# A nanobody against an acetolactate synthase-like protein

The starting design is a 120-residue nanobody (VHH), and its target is a thiamine pyrophosphate-dependent acetolactate synthase large subunit-like protein from Actinomycetota, possibly a single domain of it. At the outset, modelling cannot tell with confidence how the nanobody sits on the target. All structures and effects on binding described here come from computation rather than experiment.

Target sequence: MRRAVLAQTIAELAPEHVVLTSLGTAGRAWRDHGGPNPTFYGSDPMGAAPGLALGAALARPDLEFLLLEGDGDLVMNLGSLLAVADATPANLRVIVFDNGRYETGGGQPLAAAGRADLAAIAAGAGWPAVRRLDRAASREEIRAAVGELLATPSGPALLVAEVDQEASPYGGPGEHSGAEARVIFQQELARWEATRTGMR

Starting nanobody: QVQLQESGGGLVQAGGSLRLSCAASGSTSDIKATGWYRQAPGKEREFVAGINILDFTDYADSVKGRFTISRDNDTVYLQMNSLKPEDTAVYYCAAGRSLRFDMERSYKYWGQGTQVTVSS

This is the structural model for those sequences.
Amino acid sequence: MRRAVLAQTIAELAPEHVVLTSLGTAGRAWRDHGGPNPTFYGSDPMGAAPGLALGAALARPDLEFLLLEGDGDLVMNLGSLLAVADATPANLRVIVFDNGRYETGGGQPLAAAGRADLAAIAAGAGWPAVRRLDRAASREEIRAAVGELLATPSGPALLVAEVDQEASPYGGPGEHSGAEARVIFQQELARWEATRTGMR
Amino acid sequence: QVQLQESGGGLVQAGGSLRLSCAASGSTSDIKATGWYRQAPGKEREFVAGINILDFTDYADSVKGRFTISRDNDTVYLQMNSLKPEDTAVYYCAAGRSLRFDMERSYKYWGQGTQVTVSS
């Protein structure tokens, strides 16, 4: 599927989630086509995104977290799947944008492209809810799979979504350092939470 | 702004049935899930049943097989069959902007509640 269609569907169905992205094209798709959610755009190191999302979910059990993960970031540290499963964060969902490449490293093929089953690996790591979404999925199938993921009563939960191999728009002016990205995210989250005060 | 209005509560004999309704008004297009909670005197409020806009449903174990949640446009129904004295509570309708309906904090809008009393 196109990354834009996946990001737009997530934005429709997850208006109340705090979003974290890994470094790469998942974060770019969310920036260009996503929602106004408070978002941490990951900058480095690769392989760190699941651990950061876990830390956020444990620190704020009152919030819902959605990690938009790259397959390259996940493959760099598959052991993070064990750590997340062990911690059992009920408020964490992960969507893997799977295209079989290291997109931030110039689109190099992954060593196990077409052989590694990231969904089976996550299930084997003890994740209670794991789904797949085929590259050829219709818009209605995408909406149903994302909706099922977000509606799952237990966590952590993972969706591996096969996305098209597209030219990366990543890079250029305006990228933030890790420290700067953290400050921007903290300010955005605080502002978003303030607008929610008194809603009940 | 969303307002929720419950109806259909009342007194019923054990083994009887009631149907609760929750009508939503205002900015209802933002609602992703609707749920029913209940609170008996001296007890904490507890989840009963939930439904989202994709028709996924869930039920508390204590009501599975007896209660059925459904929706029609901006109205959500709770069909309560085989009622027991233990089902006596104030029933609250709640609505939220998340598809997840198993957590109380997901619900931003609450009705005033309707009393259900099941006599032995």
């Amino acid at each position: 599927m196109r990354r834009a269609v996946l990001a737009q569907t997530i934005a429709e169905l997850a208006p109340e989630h705090v979003v974290l992205t890994s470094l790469g094209t998942a974060g770019r798709a969310w920036r260009d086509h996503g929602g106004p959610n408070p978002t941490f755009y990951g900058s480095d190191p690769m392989g760190a995104a699941p651990g950061l999302a876990l830390g956020a979910a444990l620190a704020r059990p009152d919030l819902e977290f959605l990690l938009l993960e790259g397959d390259g970031d996940l493959v760099m540290n598959l052991g993070s799947l064990l750590a997340v499963a062990d911690a059992t964060p009920a408020n964490l969902r992960v969507i893997v944008f799977d295209n079989g490449r290291y997109e931030t490293g110039g689109g190099q093929p992954l060593a196990a492209a077409g052989r590694a089953d990231l969904a089976a690996i996550a299930a084997g790591a003890g994740w209670p809810a794991v789904r797949r979404l085929d590259r050829a999925a219709s818009r209605e199938e995408i909406r149903a799979a994302v909706g099922e993921l977000l509606a799952t009563p237990s966590g952590p939960a993972l969706l591996v979504a096969e996305v098209d191999q597209e030219a990366s728009p990543y890079g250029g002016p305006g990228e933030h350092s890790g420290a700067e990205a953290r400050v921007i995210f903290q300010q955005e989250l605080a502002r978003w939470e303030a607008t929610r005060t008194g809603m009940r | 702004q969303v307002q929720l209005q419950e109806s259909g509560g009342g007194l019923v004999q054990a083994g009887g049935s009631l149907r609760l309704s929750c009508a939503a008004s205002g900015s209802t297009s933002d609602i992703k899930a609707t749920g029913w909670y209940r609170q008996a005197p001296g007890k904490e409020r507890e989840f009963v049943a939930g439904i989202n806009i994709l028709d996924f449903t869930d039920y508390a174990d204590s009501v599975k097989g007896r209660f059925t949640i459904s929706r029609d446009n901006d109205t959500v129904y709770l069909q309560m069959n085989s009622l027991k004295p233990e089902d006596t509570a104030v029933y609250y309708c709640a609505a939220g902007r998340s598809l997840r309906f198993d957590m109380e904090r997901s619900y931003k809008y609450w009705g005033q509640g309707t009393q259900v009393t099941v006599s032995s």

Residues are numbered sequentially along each chain, without an antibody numbering scheme. Each step makes a replacement in the working design, meaning the best nanobody so far, and is compared with it.

## The CDR2 loop

Step 1 is L54W, in CDR2. With the starting pose uncertain, L54 has no known partner on the target. The replacement is predicted to reduce affinity. The variant is no easier to place, so contacts cannot explain the loss, and L54 stays.

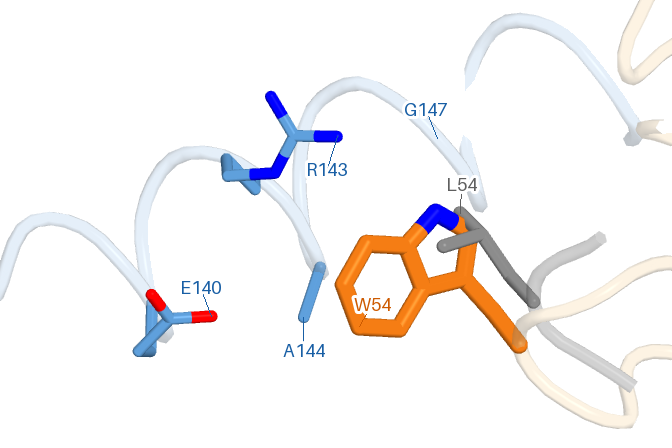
L54W near target E140, R143, A144 and G147, with the old side chain in gray, the new one in orange and target residues in blue. Only one of the repeated predictions is pictured each time, with dashes for its possible hydrogen bonds; the text goes by what most predictions agree on, which may be fewer bonds.

Step 2 is F56I, further along the loop, where F56 likewise has no assignable contacts. In summary, F56I is a predicted improvement, and it enters the working design. The nanobody now takes a defined position, with I56 against target E148 in a helix. Glutamate has nonpolar carbons beneath its charged tip, and a branched aliphatic side chain may fit against them better than a broad ring does.

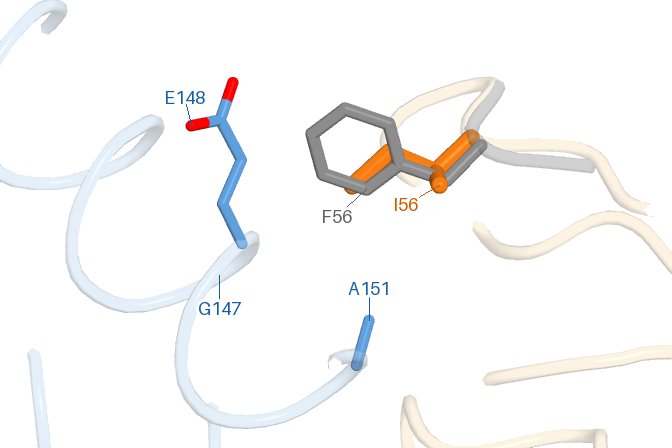
F56I with target G147, E148 and A151.

## CDR3 and the neighboring CDR2 contact

Step 3 is S98Y, at a CDR3 serine that makes no consistent contact with the target. The variant is predicted to bind more strongly than the working design and takes its place. Y98 lies against target E16, H17 and E64 and forms a hydrogen bond to the backbone of E16. Elsewhere, nanobody K32 gains a hydrogen bond to the backbone of target E12, and nanobody R100 meets target A151. Tyrosine probably spans a gap that serine cannot, steadying other parts of the interface as it does so.

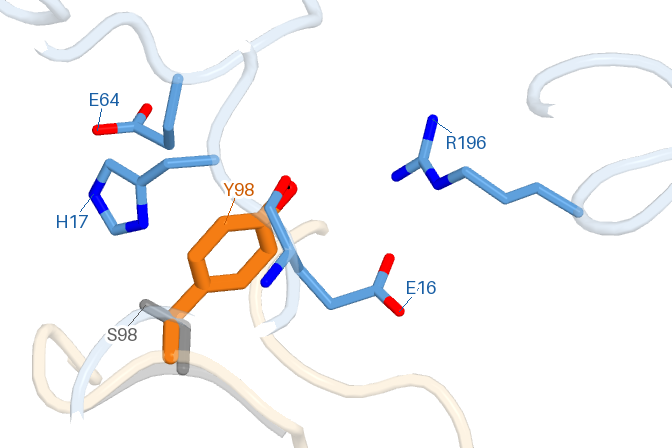
S98Y with target E16, H17, E64 and R196.

Step 4 is L99A. This CDR3 leucine rests on a nonpolar helical patch made of target L13, G147, L150 and A151. The replacement is predicted to reduce affinity sharply, and L99 is retained. The variant can no longer be placed reliably, which suggests that the leucine is a hydrophobic anchor and a methyl group is too small to stand in for it.

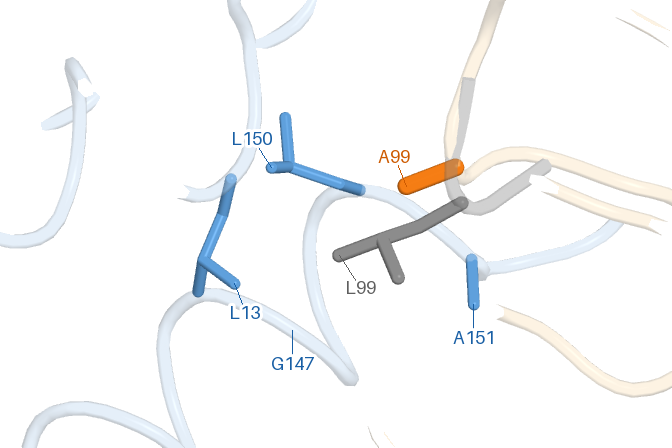
L99A with target L13, G147, L150 and A151.

Step 5 is D102S, at a CDR3 aspartate that leans on P153 in a target loop. The computed result is a setback, so D102 stays. S102 has no lasting contact with the target, while nanobody R100 loses its hydrogen bond to the backbone of target A90 and comes against target T152. Besides covering the proline, the aspartate may help hold the nearby arginine in position.

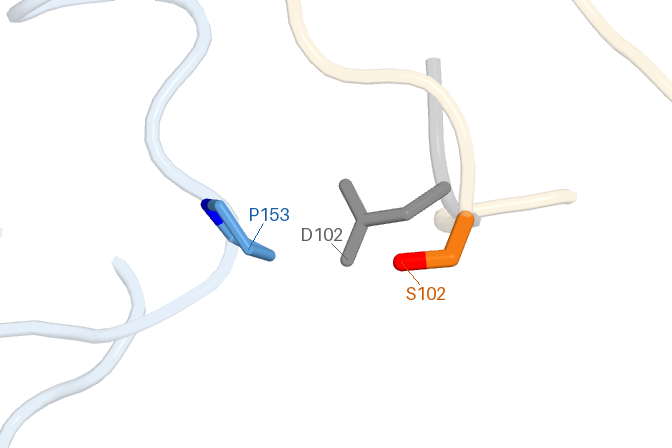
D102S with target P153.

Step 6 is R100Q. This CDR3 arginine forms a salt bridge with target E64, hydrogen-bonds to the backbones of target A90 and P153, and lies along A151 and P153. It also sits close to the like charge of target R93. The variant is predicted to be much the weaker binder and is set aside. Its pose is uncertain. Glutamine is shorter and neutral, so any relief from repulsion by R93 is apparently outweighed by giving up the arginine's charge and reach.

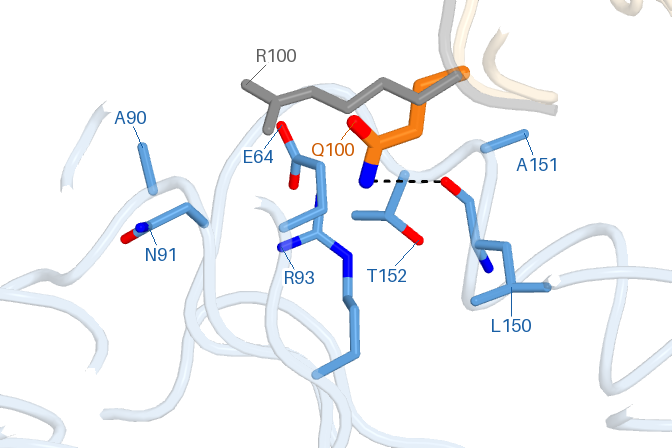
R100Q with target E64, A90, N91, R93, L150, A151 and T152.

Step 7 returns to CDR2 with I56V, at the residue touching target E148. The replacement is predicted to lower affinity greatly, and I56 remains. No dependable pose emerges. Valine is just one carbon smaller, so the extra reach of isoleucine may matter, though such a modest contact does not fully explain so large a loss.

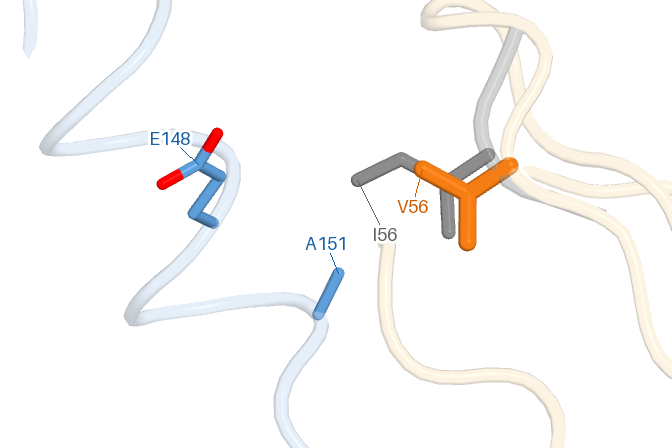
I56V with target E148 and A151.

Step 8 is L99I, again at the CDR3 leucine on target L13, G147, L150 and A151. In summary, L99I is a predicted setback, and the working design keeps leucine. I99 touches the same residues, but nanobody R100 loses contact with target A151. The two isomers are similarly hydrophobic, so shape is the likely cause: branching nearer the backbone may alter the fit and nudge the adjacent arginine.

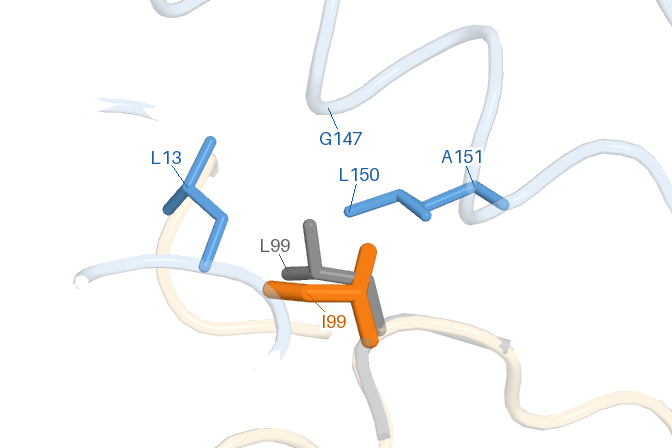
L99I with target L13, G147, L150 and A151.

## CDR1 and CDR2 around target L13

Step 9 is K32Y, in CDR1. K32 hydrogen-bonds to the backbone of target E12 and lies across target L13 and P15. The variant is predicted to be a much stronger binder and becomes the working design. Y32 keeps the same partners, including the backbone hydrogen bond. In CDR3, R97 now meets target P15 and M103 meets target E64. A rigid ring probably covers the leucine and proline better than a flexible lysine does while still offering a hydrogen-bond donor, and this may help seat CDR3.

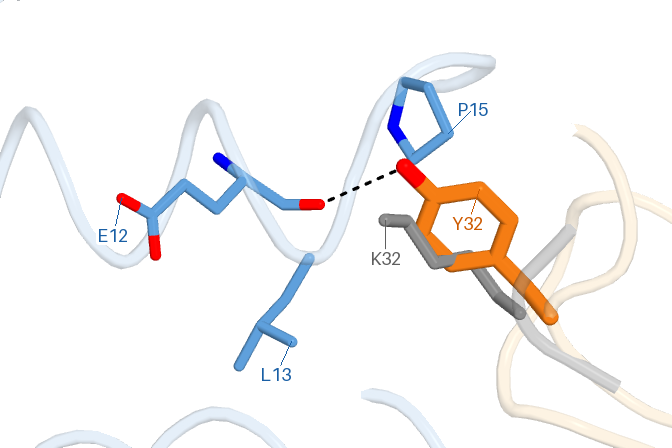
K32Y with target E12, L13 and P15.

Step 10 is I53Y, at a CDR2 residue that only grazes target L13 and R143. The replacement is predicted to reduce affinity, so I53 is kept. Y53 makes fuller contact with target L13, yet this brings no net benefit, and the contacts do not reveal why.

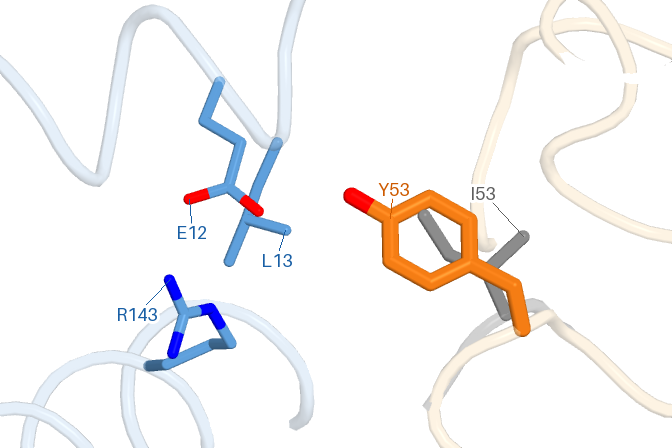
I53Y with target E12, L13 and R143.

Step 11 is Y32D, at the CDR1 tyrosine that covers target L13 and P15 and bonds to the E12 backbone. The computed result is a major setback, and Y32 stays. The variant has no well-defined position on the target. Unlike tyrosine or lysine, aspartate is short and cannot normally donate a side-chain hydrogen bond. It would also bring negative charge to a nonpolar surface beside target E12.

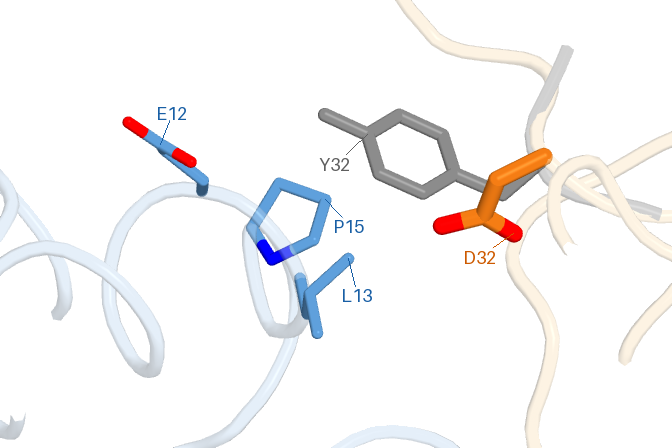
Y32D laid onto the earlier design's pose, with target E12, L13 and P15.

## The acidic residues and the helical face

Step 12 is Y98V. In CDR3, Y98 lies against target E16, H17 and E64 and bonds to the E16 backbone. The variant is predicted to bind far more weakly than the working design and is dropped. Its placement is unresolved. Valine has neither the ring's reach nor a hydroxyl group, so a small hydrophobic side chain seems insufficient for this polar site.

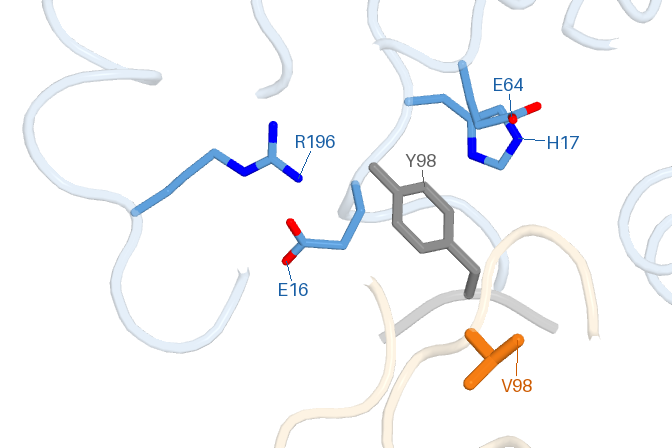
Y98V with target E16, H17, E64 and R196.

Step 13 is I56K, at the CDR2 contact with target E148. The replacement is predicted to cut affinity steeply, leaving I56 in place. Although lysine could in principle pair with the glutamate, the variant finds no reliable pose. Together with the phenylalanine and valine results, this points to a need for a particular nonpolar shape that an opposite charge cannot replace.

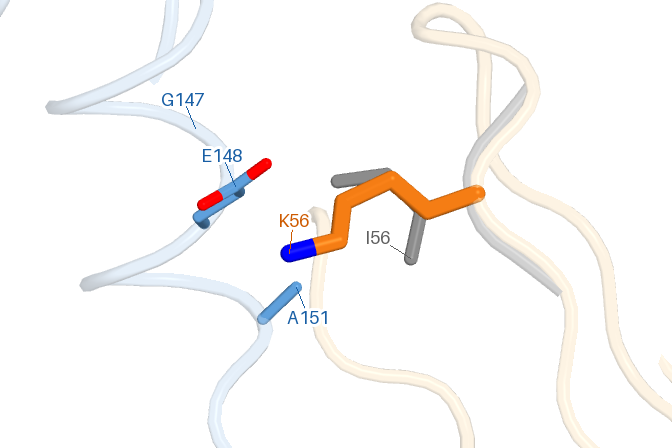
I56K laid onto the earlier design's pose, with target G147, E148 and A151.

Step 14 is R100K, in CDR3. In the current working design, R100 pairs with target E64, bonds to the backbone of target A90, touches A151 and lies near R93. In summary, R100K is a large predicted setback, and arginine is retained. K100 keeps the salt bridge and the A151 contact and is still close to R93, but the hydrogen bond to A90 is gone. Positive charge alone thus appears inadequate. The wide guanidinium group can probably engage the carboxylate and the backbone together, which neither lysine nor glutamine manages.

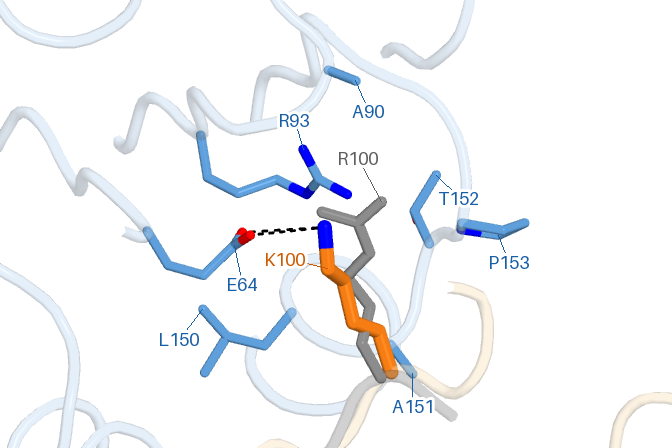
R100K with target E64, A90, R93, L150, A151, T152 and P153.

Step 15 is L99R, at the CDR3 residue seated on target L13, G147, L150 and A151. The variant is predicted to be the weaker binder by a wide margin, so L99 stays. Modelling cannot settle where it sits. Arginine would likely force a bulky charged group into a nonpolar patch, where shedding its water is costly.

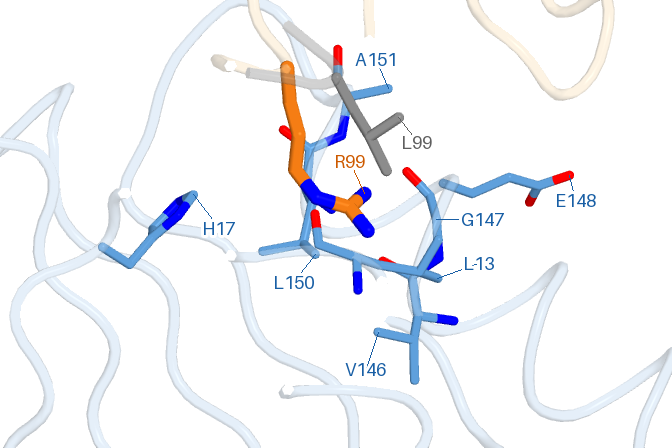
L99R laid onto the earlier design's pose, with target L13, H17, V146, G147, E148, L150 and A151.

Step 16 is Y98D, at the CDR3 tyrosine that spans target E16, H17 and E64 and bonds to the E16 backbone. The replacement is predicted to reduce affinity severely, and Y98 is kept. D98 only brushes target H17, E64 and L150, and the hydrogen bond is lost. Like serine and valine, aspartate is probably too short, and its charge may also be repelled by the target's glutamates.

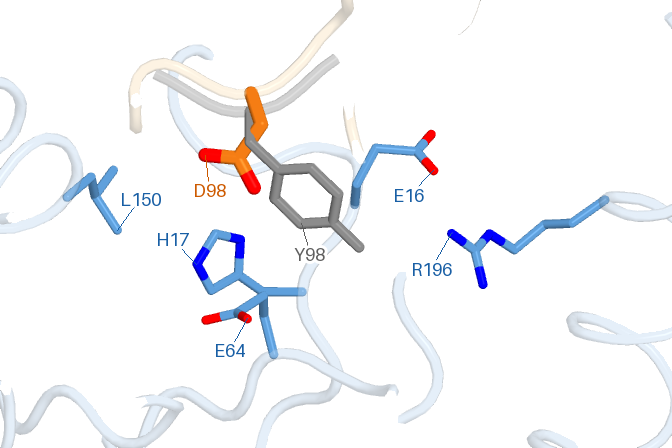
Y98D with target E16, H17, E64, L150 and R196.

## The whole interface

The best design overall is the one reached at step 9, carrying K32Y, F56I and S98Y. It is predicted to bind far better than the starting nanobody, and its modelled interface is well defined.

Final nanobody: QVQLQESGGGLVQAGGSLRLSCAASGSTSDIYATGWYRQAPGKEREFVAGINILDITDYADSVKGRFTISRDNDTVYLQMNSLKPEDTAVYYCAAGRYLRFDMERSYKYWGQGTQVTVSS

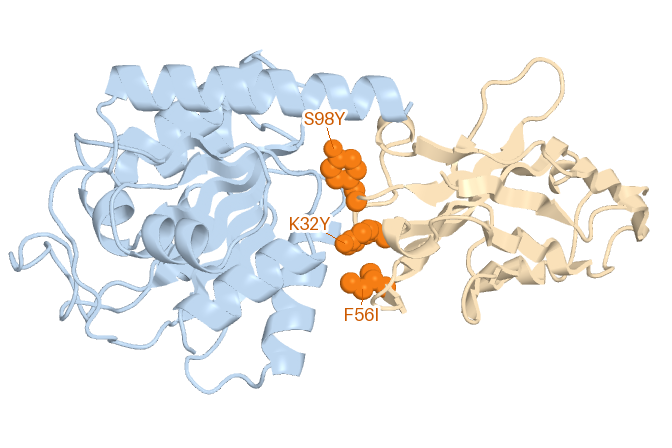
The final complex, with the target in pale blue, the nanobody in pale orange and the side chains that differ from the start as orange spheres.

## What the target wants

On the target's helical face, the predictions favor closely fitting aliphatic side chains. Leucine is preferred at nanobody position 99, against target L13, G147, L150 and A151, and isoleucine at position 56, against target E148. Nanobody L54 adds contact with target L13, R143 and G147.

Where the target exposes backbone around E12 and E16, the predictions favor tyrosine at nanobody positions 32 and 98, each combining broad contact with a hydrogen bond. Position 100 calls for arginine to link target E64 with the A90 backbone, and aspartate is preferred to serine at position 102, beside target P153.

Other CDR3 residues, not varied here, complement the acidic surface in the final model. Nanobody R97 and K108 form salt bridges with target E16, and M103 rests on target E64. Nanobody R105 pairs with E64 and bonds to the backbones of target P61 and D62.

The predictions argue against short or acidic side chains at nanobody positions 32 and 98, positive charge or reduced size at 56 and 99, and the larger aromatics tried at 53 and 54. Even conservative replacements deserve caution, since I56V, L99I and R100K each lower the predicted affinity.